# Side-chain replacements in an antibody Fv against a DUF1806 protein

The target was a DUF1806 domain-containing protein. Its site comprised several β-strands, their neighbouring loops and a short helical stretch.

Target sequence: MMKEVNTNELQELINSFANKDVFIHLETTNGSYATHYNEGFFNAGAFIRNVQIRYELGKVVGDAPHRVGLKMPHGWVYAQGITHFELDDQGRLLMAGLDNTGKLAVALEISETPFAY

Starting Fv: VH: QVQLQQSGPRLVRPSQTLSLTCAISGDSTSNIVARWSWIRQSPSRGLEWLGRTYAASNGGNDYAVSVKSRITVNPDTSRNQFTLQLNSVTPEDTALYYCARTQQRLLRINAWYFDYWGQGTLVTVSS VL: QSALTQPASVSGSPGQSITISCTGTSSDVGYRDNVNWYQQHPDKAPKVLLYEVSKRASGVSSRFSGSKSGNTASLTISGLQAEDQADYHCSSLTSDDLWVFGGGTKLTVL

Computed backbone of the complex, before any changes:
């Protein structure tokens, strides 16, 4: 079950995937934005699906909502707005930015095996 | 295994409040990636989503425009259940009422669907 | 009145393929891929067949397939069988994050 970020616990989980080949799922959309604008606004989103990376260092930064950064020799993966996380029964780290009504704004997921789509 | 068990009266008089309860087993109203809905069905209108409640501590709700002025959906985390209250009912509110769950699947924005449904409660509104 | 338009009924013979349409707007079916299909047998609650336009729920036969073009989603049942006789409902999230359903389609297997 997803729970609110405990910085120490999440940091330990992020550290456990460092220096390994891992698959990343990153998803974000302007869905919350679209619900507050007139009919001229269009839905937009960005996705990273099953990109394989190897990060040297991961950090959980700030207070809720948190930022998670995964640092590679030539780049970074960032997800801002992280509020909840879960390590599932397959050992996959699922991180979510959920608003106070449970609506998903951002997902960052790390797994040693590919995600199904 | 998740199960949704409904209870409540089957006959309600016009102008009164329709109240139904949905008891949850195998999951929790505290599950933050789940949403708990009421849906009704009539021969003339088919399935009609009425509203939902969330597990969030701030108690967020969303309601269909057609019933928004008359509906309340409340969680009861201590009893692991949620309720429907529909005020000022008329015979047009006669329907088979279902409770149902949606849950976020692997944090995918497009993967919402009603995976578990209650058994249904036929509510008749008449004098 | 239902927010999404489905044919009231459709029929087919065993072994045939049939398609059920579900037409909405750019604010629901055309907005995102939160489009689902449910099967409902008499006196039973609906059961999900497809989600995210075309993905089959667990245990659902590959005879069920889905697609979407513009504001219209479609459910196709191939190799029609007697047990497919049921009501079929489409649903979509709207841009306001609310659910809407189609009026339902009664499938008769001849």
């Amino acid at each position: 079950m997803m729970k609110e970020v405990n910085t120490n616990e999440l940091q330990e989980l992020i550290n456990s995937f460092a220096n390994k080949d891992v698959f990343i799922h990153l998803e974000t959309t302007n869905g919350s934005y679209a619900t507050h604008y007139n009919e001229g606004f269009f839905n937009a989103g960005a996705f990273i699906r099953n990109v394989q990376i190897r990060y040297e260092l991961g950090k959980v930064v700030g207070d809720a909502p948190h930022r998670v950064g995964l640092k590679m020799p030539h780049g970074w993966v960032y997800a801002q707005g992280i509020t909840h996380f879960e390590l599932d029964d397959q050992g996959r780290l699922l991180m979510a930015g959920l608003d106070n009504t449970g609506k998903l704004a951002v997902a960052l997921e790390i797994s040693e095996t590919p995600f199904a789509y | 295994q998740v199960q949704l068990q409904q209870s409540g009266p089957r006959l309600v008089r016009p102008s009164q409040t329709l109240s139904l309860t949905c008891a949850i087993s195998g999951d929790s109203t505290s599950n933050i990636v789940a949403r708990w809905s009421w849906i009704r069905q009539s021969p003339s209108r088919g399935l009609e989503w009425l509203g939902r409640t969330y597990a969030a501590s701030n108690g967020g709700n969303d309601y269909a425009v057609s019933v928004k002025s008359r509906i309340t959906v409340n969680p009861d985390t201590s009893r692991n259940q949620f309720t429907l209250q529909l005020n000022s009912v008329t015979p047009e509110d006669t329907a088979l009422y279902y409770c149902a769950r949606t849950q976020q699947r692997l944090l995918r924005i497009n993967a919402w669907y009603f995976d578990y449904w209650g058994q249904g409660t036929l509510v008749t509104v008449s004098s | 009145q239902s927010a999404l338009t489905q044919p009231a009924s459709v029929s087919g013979s065993p072994g045939q393929s049939i398609t059920i349409s579900c037409t909405g707007t750019s604010s629901d079916v055309g907005y995102r891929d939160n489009v689902n299909w449910y099967q409902q047998h008499p006196d039973k609650a609906p059961k999900v067949l497809l989600y995210e336009v075309s993905k089959r729920a667990s245990g659902v036969s590959s005879r069920f397939s889905g697609s979407k073009s513009g504001n219209t989603a479609s459910l196709t049942i191939s190799g029609l069988q007697a047990e497919d006789q049921a009501d079929y409902h489409c649903s979509s999230l709207t841009s306001d994050d609310l659910w809407v359903f189609g009026g339902g389609t009664k499938l008769t297997v001849l």

All structures and changes in binding came from computation, not experiment. Numbering is sequential along each chain; antibody residues carry VH or VL, and unprefixed residues belong to the target.

## 1. VL R32→Y

VL R32, in CDR-L1, rested against N43. With tyrosine there, predicted binding was weaker than for the starting design. The variant could not be placed reliably, leaving the cause open.

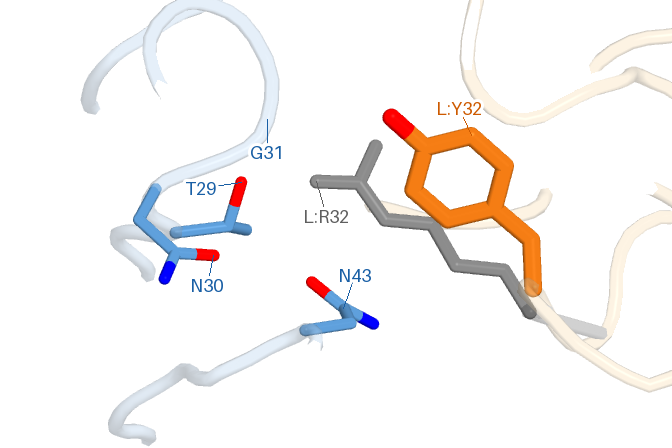
VL R32→Y overlaid on the earlier pose near G31 and N43, with the old side chain gray, the new one orange and target residues blue. Each close-up shows one of several predicted models, with close polar atoms joined by dashes; some don't hold up in repeat predictions, and the text doesn't count them.

## 2. VH L107→N

VH L107, in CDR-H3, sat among M2, L94, A96, L104 and A107. Asparagine underperformed in silico. No dependable pose emerged, but an amide probably suited this hydrophobic patch poorly.

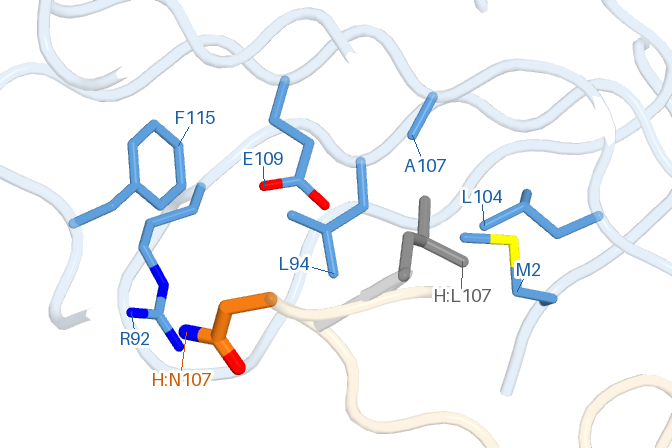
VH L107→N overlaid on the earlier pose, with M2, L94 and L104.

## 3. VH R108→G

VH R108, also in CDR-H3, lay against H25, hydrogen-bonded to it and formed a salt bridge with E109. Glycine was predicted to weaken binding. The resulting geometry was uncertain, though losing those side-chain interactions was a plausible cause.

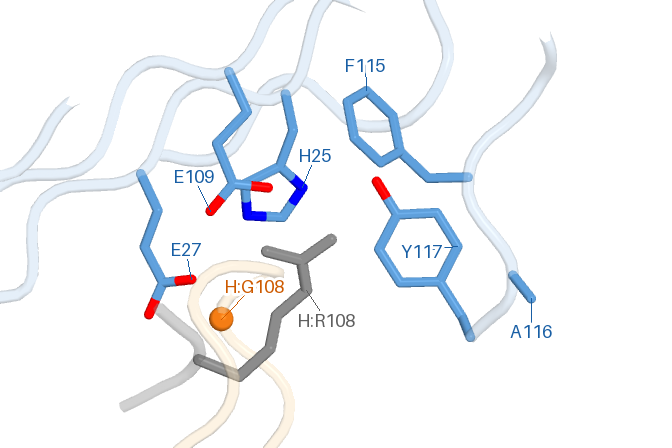
VH R108→G beside H25 and E109.

## 4. VH Y54→F/VH R108→G

This variant removed the hydroxyl of VH Y54, a CDR-H2 residue touching T101, along with the arginine that engaged H25 and E109. The pair underperformed the running best in silico and gave no reliable pose. Since glycine alone had also lost ground, the effect of phenylalanine remained unknown.

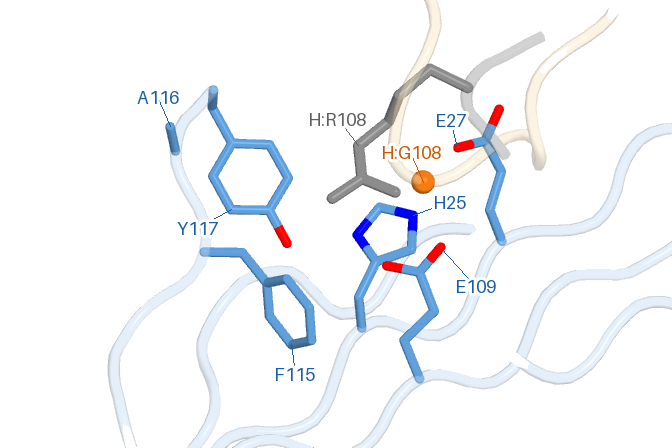
VH R108→G from the paired variant, overlaid on the earlier pose near H25 and E109.

## 5. VH N31→V

VH N31, in CDR-H1, contacted the N-terminal M1. Predicted binding was weaker with valine. Without a trustworthy pose, the contacts offered no explanation.

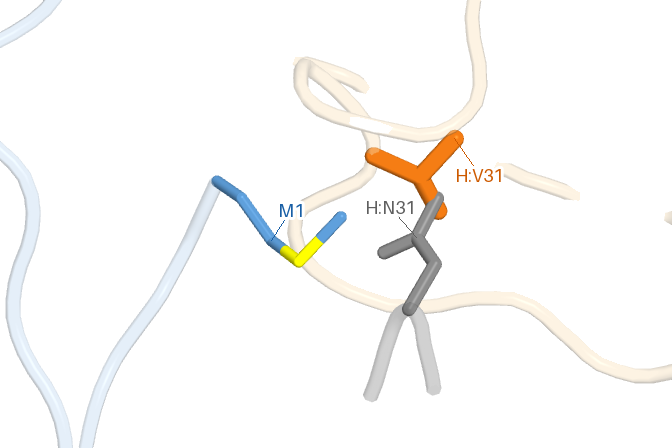
VH N31→V overlaid on the earlier pose beside M1.

## 6. VH L107→D

Aspartate replaced the leucine facing the patch around M2, L94 and L104. This was predicted to weaken binding. The complex was poorly defined, but burying a charge among nonpolar groups was likely costly.

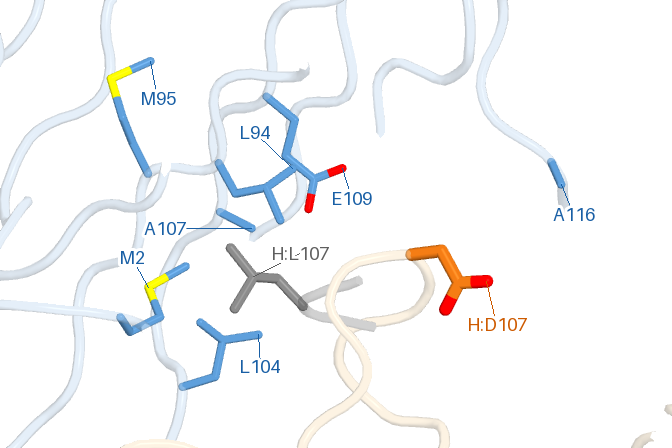
VH L107→D overlaid on the earlier pose, with L94, L104 and E109.

## 7. VH S30→M/VH I32→H

In CDR-H1, VH S30 grazed M1, while VH I32 nestled against M2, H84 and L98. Together the replacements underperformed in silico, with no convincing pose. Losing the isoleucine's nonpolar fit may have mattered, although neither replacement was tested alone.

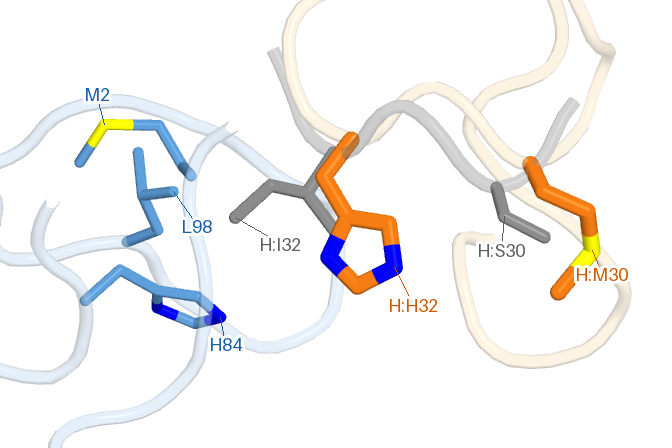
VH S30→M/VH I32→H with M2, H84 and L98.

## 8. VH R35→Q

VH R35, in CDR-H1, donated a hydrogen bond to the G102 backbone. Predicted binding was much stronger with glutamine, and this variant became the running best.

VH Q35 made no persistent target contact, so the benefit probably came from removing arginine. Its bulk, or its positive charge near K103, may have cost more than the hydrogen bond returned.

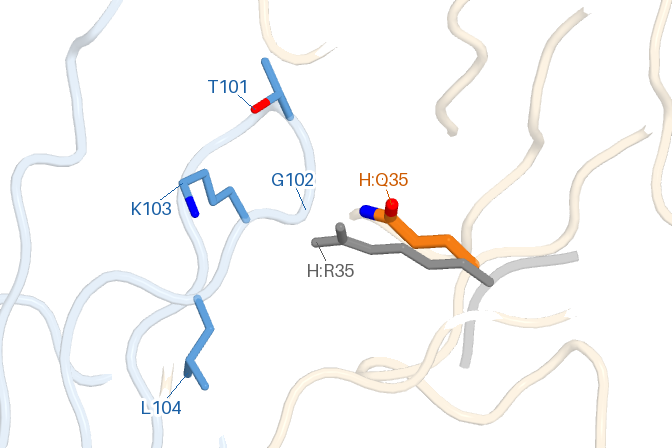
VH R35→Q beside T101, G102, K103 and L104.

## 9. VH V33→L

In the new running best, VH V33 of CDR-H1 only brushed M2. Leucine outperformed it in silico and was carried forward with VH Q35. The longer side chain settled against M2 and L98, suggesting that it filled nonpolar space beyond valine's reach.

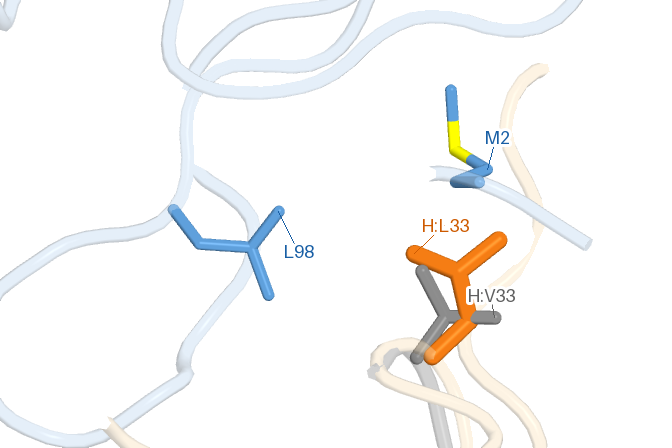
VH V33→L with M2 and L98.

## 10. VH Q104→E

VH Q104, in CDR-H3, hydrogen-bonded to the backbones of G102 and L104 and lay along K103 and L104. Glutamate was predicted to weaken binding.

It kept only the L104 interactions, while VH Y54 traded its contacts with T101 and G102 for K103. Glutamate lacks the amide's hydrogen-bond donor, which likely explained the lost bond to G102.

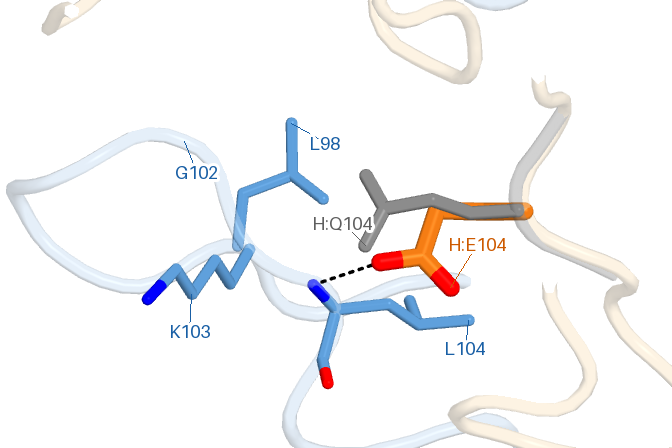
VH Q104→E beside G102, K103 and L104.

## 11. VH L33→H

Histidine took the place of the leucine touching M2 and L98. Predicted binding was far weaker, and no pose could be trusted. Taken with the valine result, this suggested that the position needed aliphatic character as well as reach.

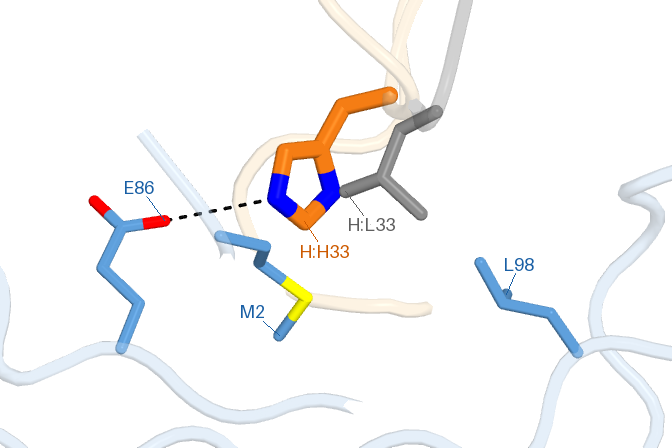
VH L33→H with M2, E86 and L98.

## 12. VL R32→K

In the running best, VL R32 hydrogen-bonded to the G31 backbone, touched N43 and sat near the like-charged K103. Lysine left predicted binding essentially unchanged and was not kept. It remained near K103 but lost the G31 and N43 contacts, implying that these contributed little net benefit.

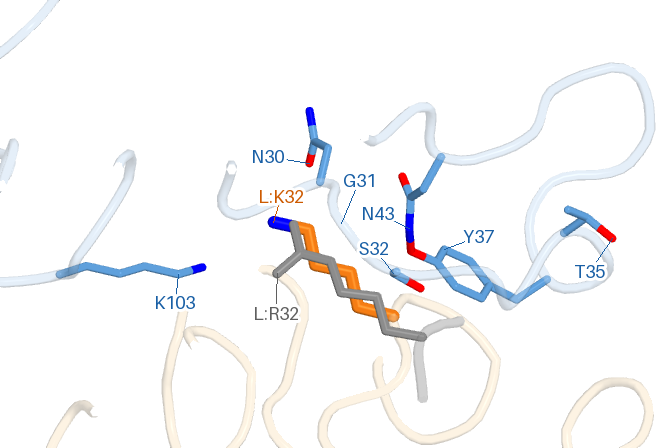
VL R32→K with G31, N43 and K103.

## 13. VL R32→Y/VL S95→G

This variant replaced both the arginine near G31, N43 and K103 and the CDR-L3 serine whose backbone hydrogen-bonded to T35. The pair was predicted to strengthen binding, and both joined the running best.

VL Y32 leaned on N43, and VL G95 kept the backbone bond. Elsewhere, VH I109 gained contact with A107, while VH Y54 gained K103 and lost its hydrogen bond to the T101 backbone.

Relief of repulsion near K103 may have helped, as may glycine's backbone freedom. However, tyrosine alone had underperformed in the starting design, so its effect may have depended on the glycine or the intervening VH replacements. Neither member of the pair could be credited separately.

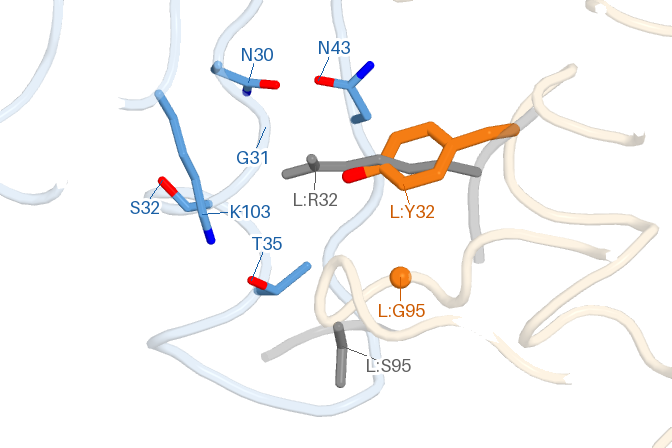
VL R32→Y/VL S95→G with T35, N43 and K103.

## 14. VL D97→Q

VL D97, in CDR-L3, formed a salt bridge with K103. Glutamine underperformed in silico. It only skimmed S32 and K103, pointing to the lost charge pair as the likely cause.

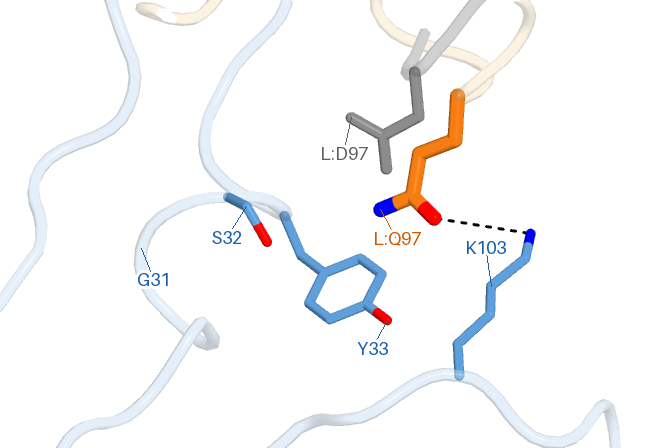
VL D97→Q beside S32 and K103.

## 15. VH L107→H

By this stage CDR-H3 was modelled differently than at the start, with VH L107 against H25, F115 and Y117. Histidine made predicted binding far weaker.

It retained the F115 and Y117 contacts and hydrogen-bonded to E109 and, through its backbone, to H25. VH L106 also gained A107, but VH Y54 lost T101, and VH Q104 lost its G102 bond and K103 contact. The new polar bonds apparently could not offset losing leucine and loosening the hold on that loop.

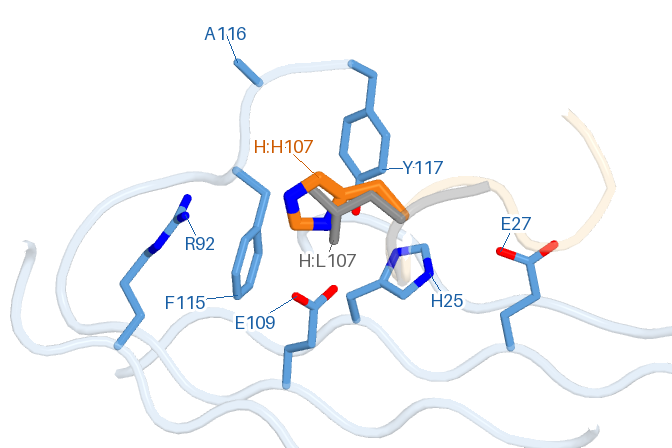
VH L107→H among H25, E109, F115 and Y117.

## 16. VH Y54→M/VL D97→E

VH Y54 lay across T101, G102 and K103, and VL D97 paired with the charge of K103. The double replacement underperformed by a wide margin in silico.

Methionine scarcely reached T101. Glutamate touched S32 and K103 and hydrogen-bonded to S32, but made no salt bridge. Both the missing ring and the longer acid could have contributed, and their effects were not separated.

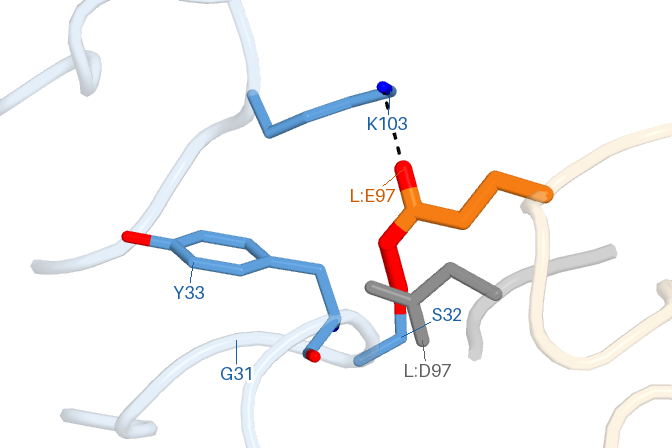
VL D97→E from the paired variant, with S32 and K103.

## 17. VH I32→V

VH I32 contacted M2, H84 and L98. Predicted binding was about the same with valine, so isoleucine stayed.

Valine kept H84 and L98 but lost M2. New hydrogen bonds linked the VH L107 backbone to R49 and VL Y31 to the G31 backbone, while VH I109 exchanged A107 for A105 and VH L106 lost E109. These shifts may have roughly cancelled.

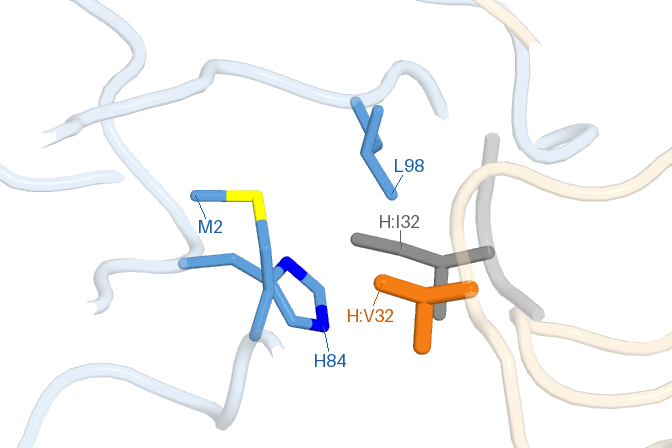
VH I32→V with M2, H84 and L98.

## The best design and what the predictions favored

The overall best was variant 13, carrying VH R35→Q/VH V33→L/VL R32→Y/VL S95→G. Its predicted binding was much stronger than that of the start, and its interface was modelled with confidence.

Final Fv: VH: QVQLQQSGPRLVRPSQTLSLTCAISGDSTSNILAQWSWIRQSPSRGLEWLGRTYAASNGGNDYAVSVKSRITVNPDTSRNQFTLQLNSVTPEDTALYYCARTQQRLLRINAWYFDYWGQGTLVTVSS VL: QSALTQPASVSGSPGQSITISCTGTSSDVGYYDNVNWYQQHPDKAPKVLLYEVSKRASGVSSRFSGSKSGNTASLTISGLQAEDQADYHCSSLTGDDLWVFGGGTKLTVL

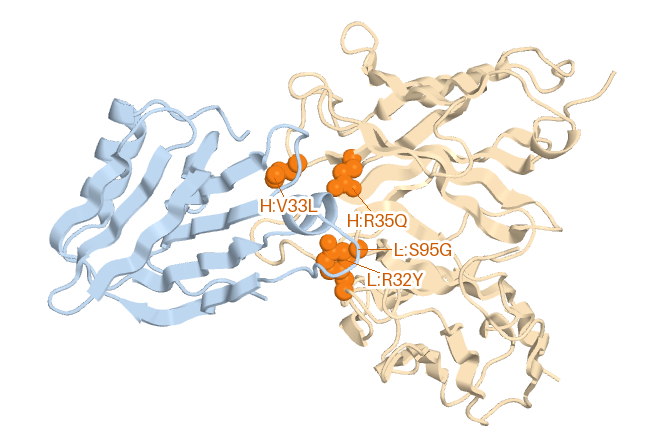
The final complex, with the target pale blue, the Fv pale orange and side chains differing from the start as orange spheres.

Around the T101–L104 loop, the predictions favored an amide at VH 104 to bond with the backbone and aspartate at VL 97 to pair with K103. Tyrosine at VH 54 covered the loop, although it was never replaced alone. Neutral glutamine was strongly preferred to arginine at VH 35. Beside N43 and T35, VL Y32 and VL G95 were supported only as a pair.

On the nonpolar surfaces, the predictions favored aliphatic side chains: isoleucine or valine at VH 32 against H84 and L98, leucine at VH 33 against M2, and leucine at VH 107 against H25, F115 and Y117. VH L106 and VH I109 added packing and backbone hydrogen bonds along the strands, but were not varied.

The predictions argued against polar residues at VH 107, histidine at VH 33, glutamate at VH 104 and glutamine at VL 97. Valine at VH 31 and glycine at VH 108 were also disfavored in the starting design, though VH R108 ended up beside the like-charged R49. Overall, they favored a binder that covered the hydrophobic patches, satisfied the loop backbone and met K103 with a well-placed acid.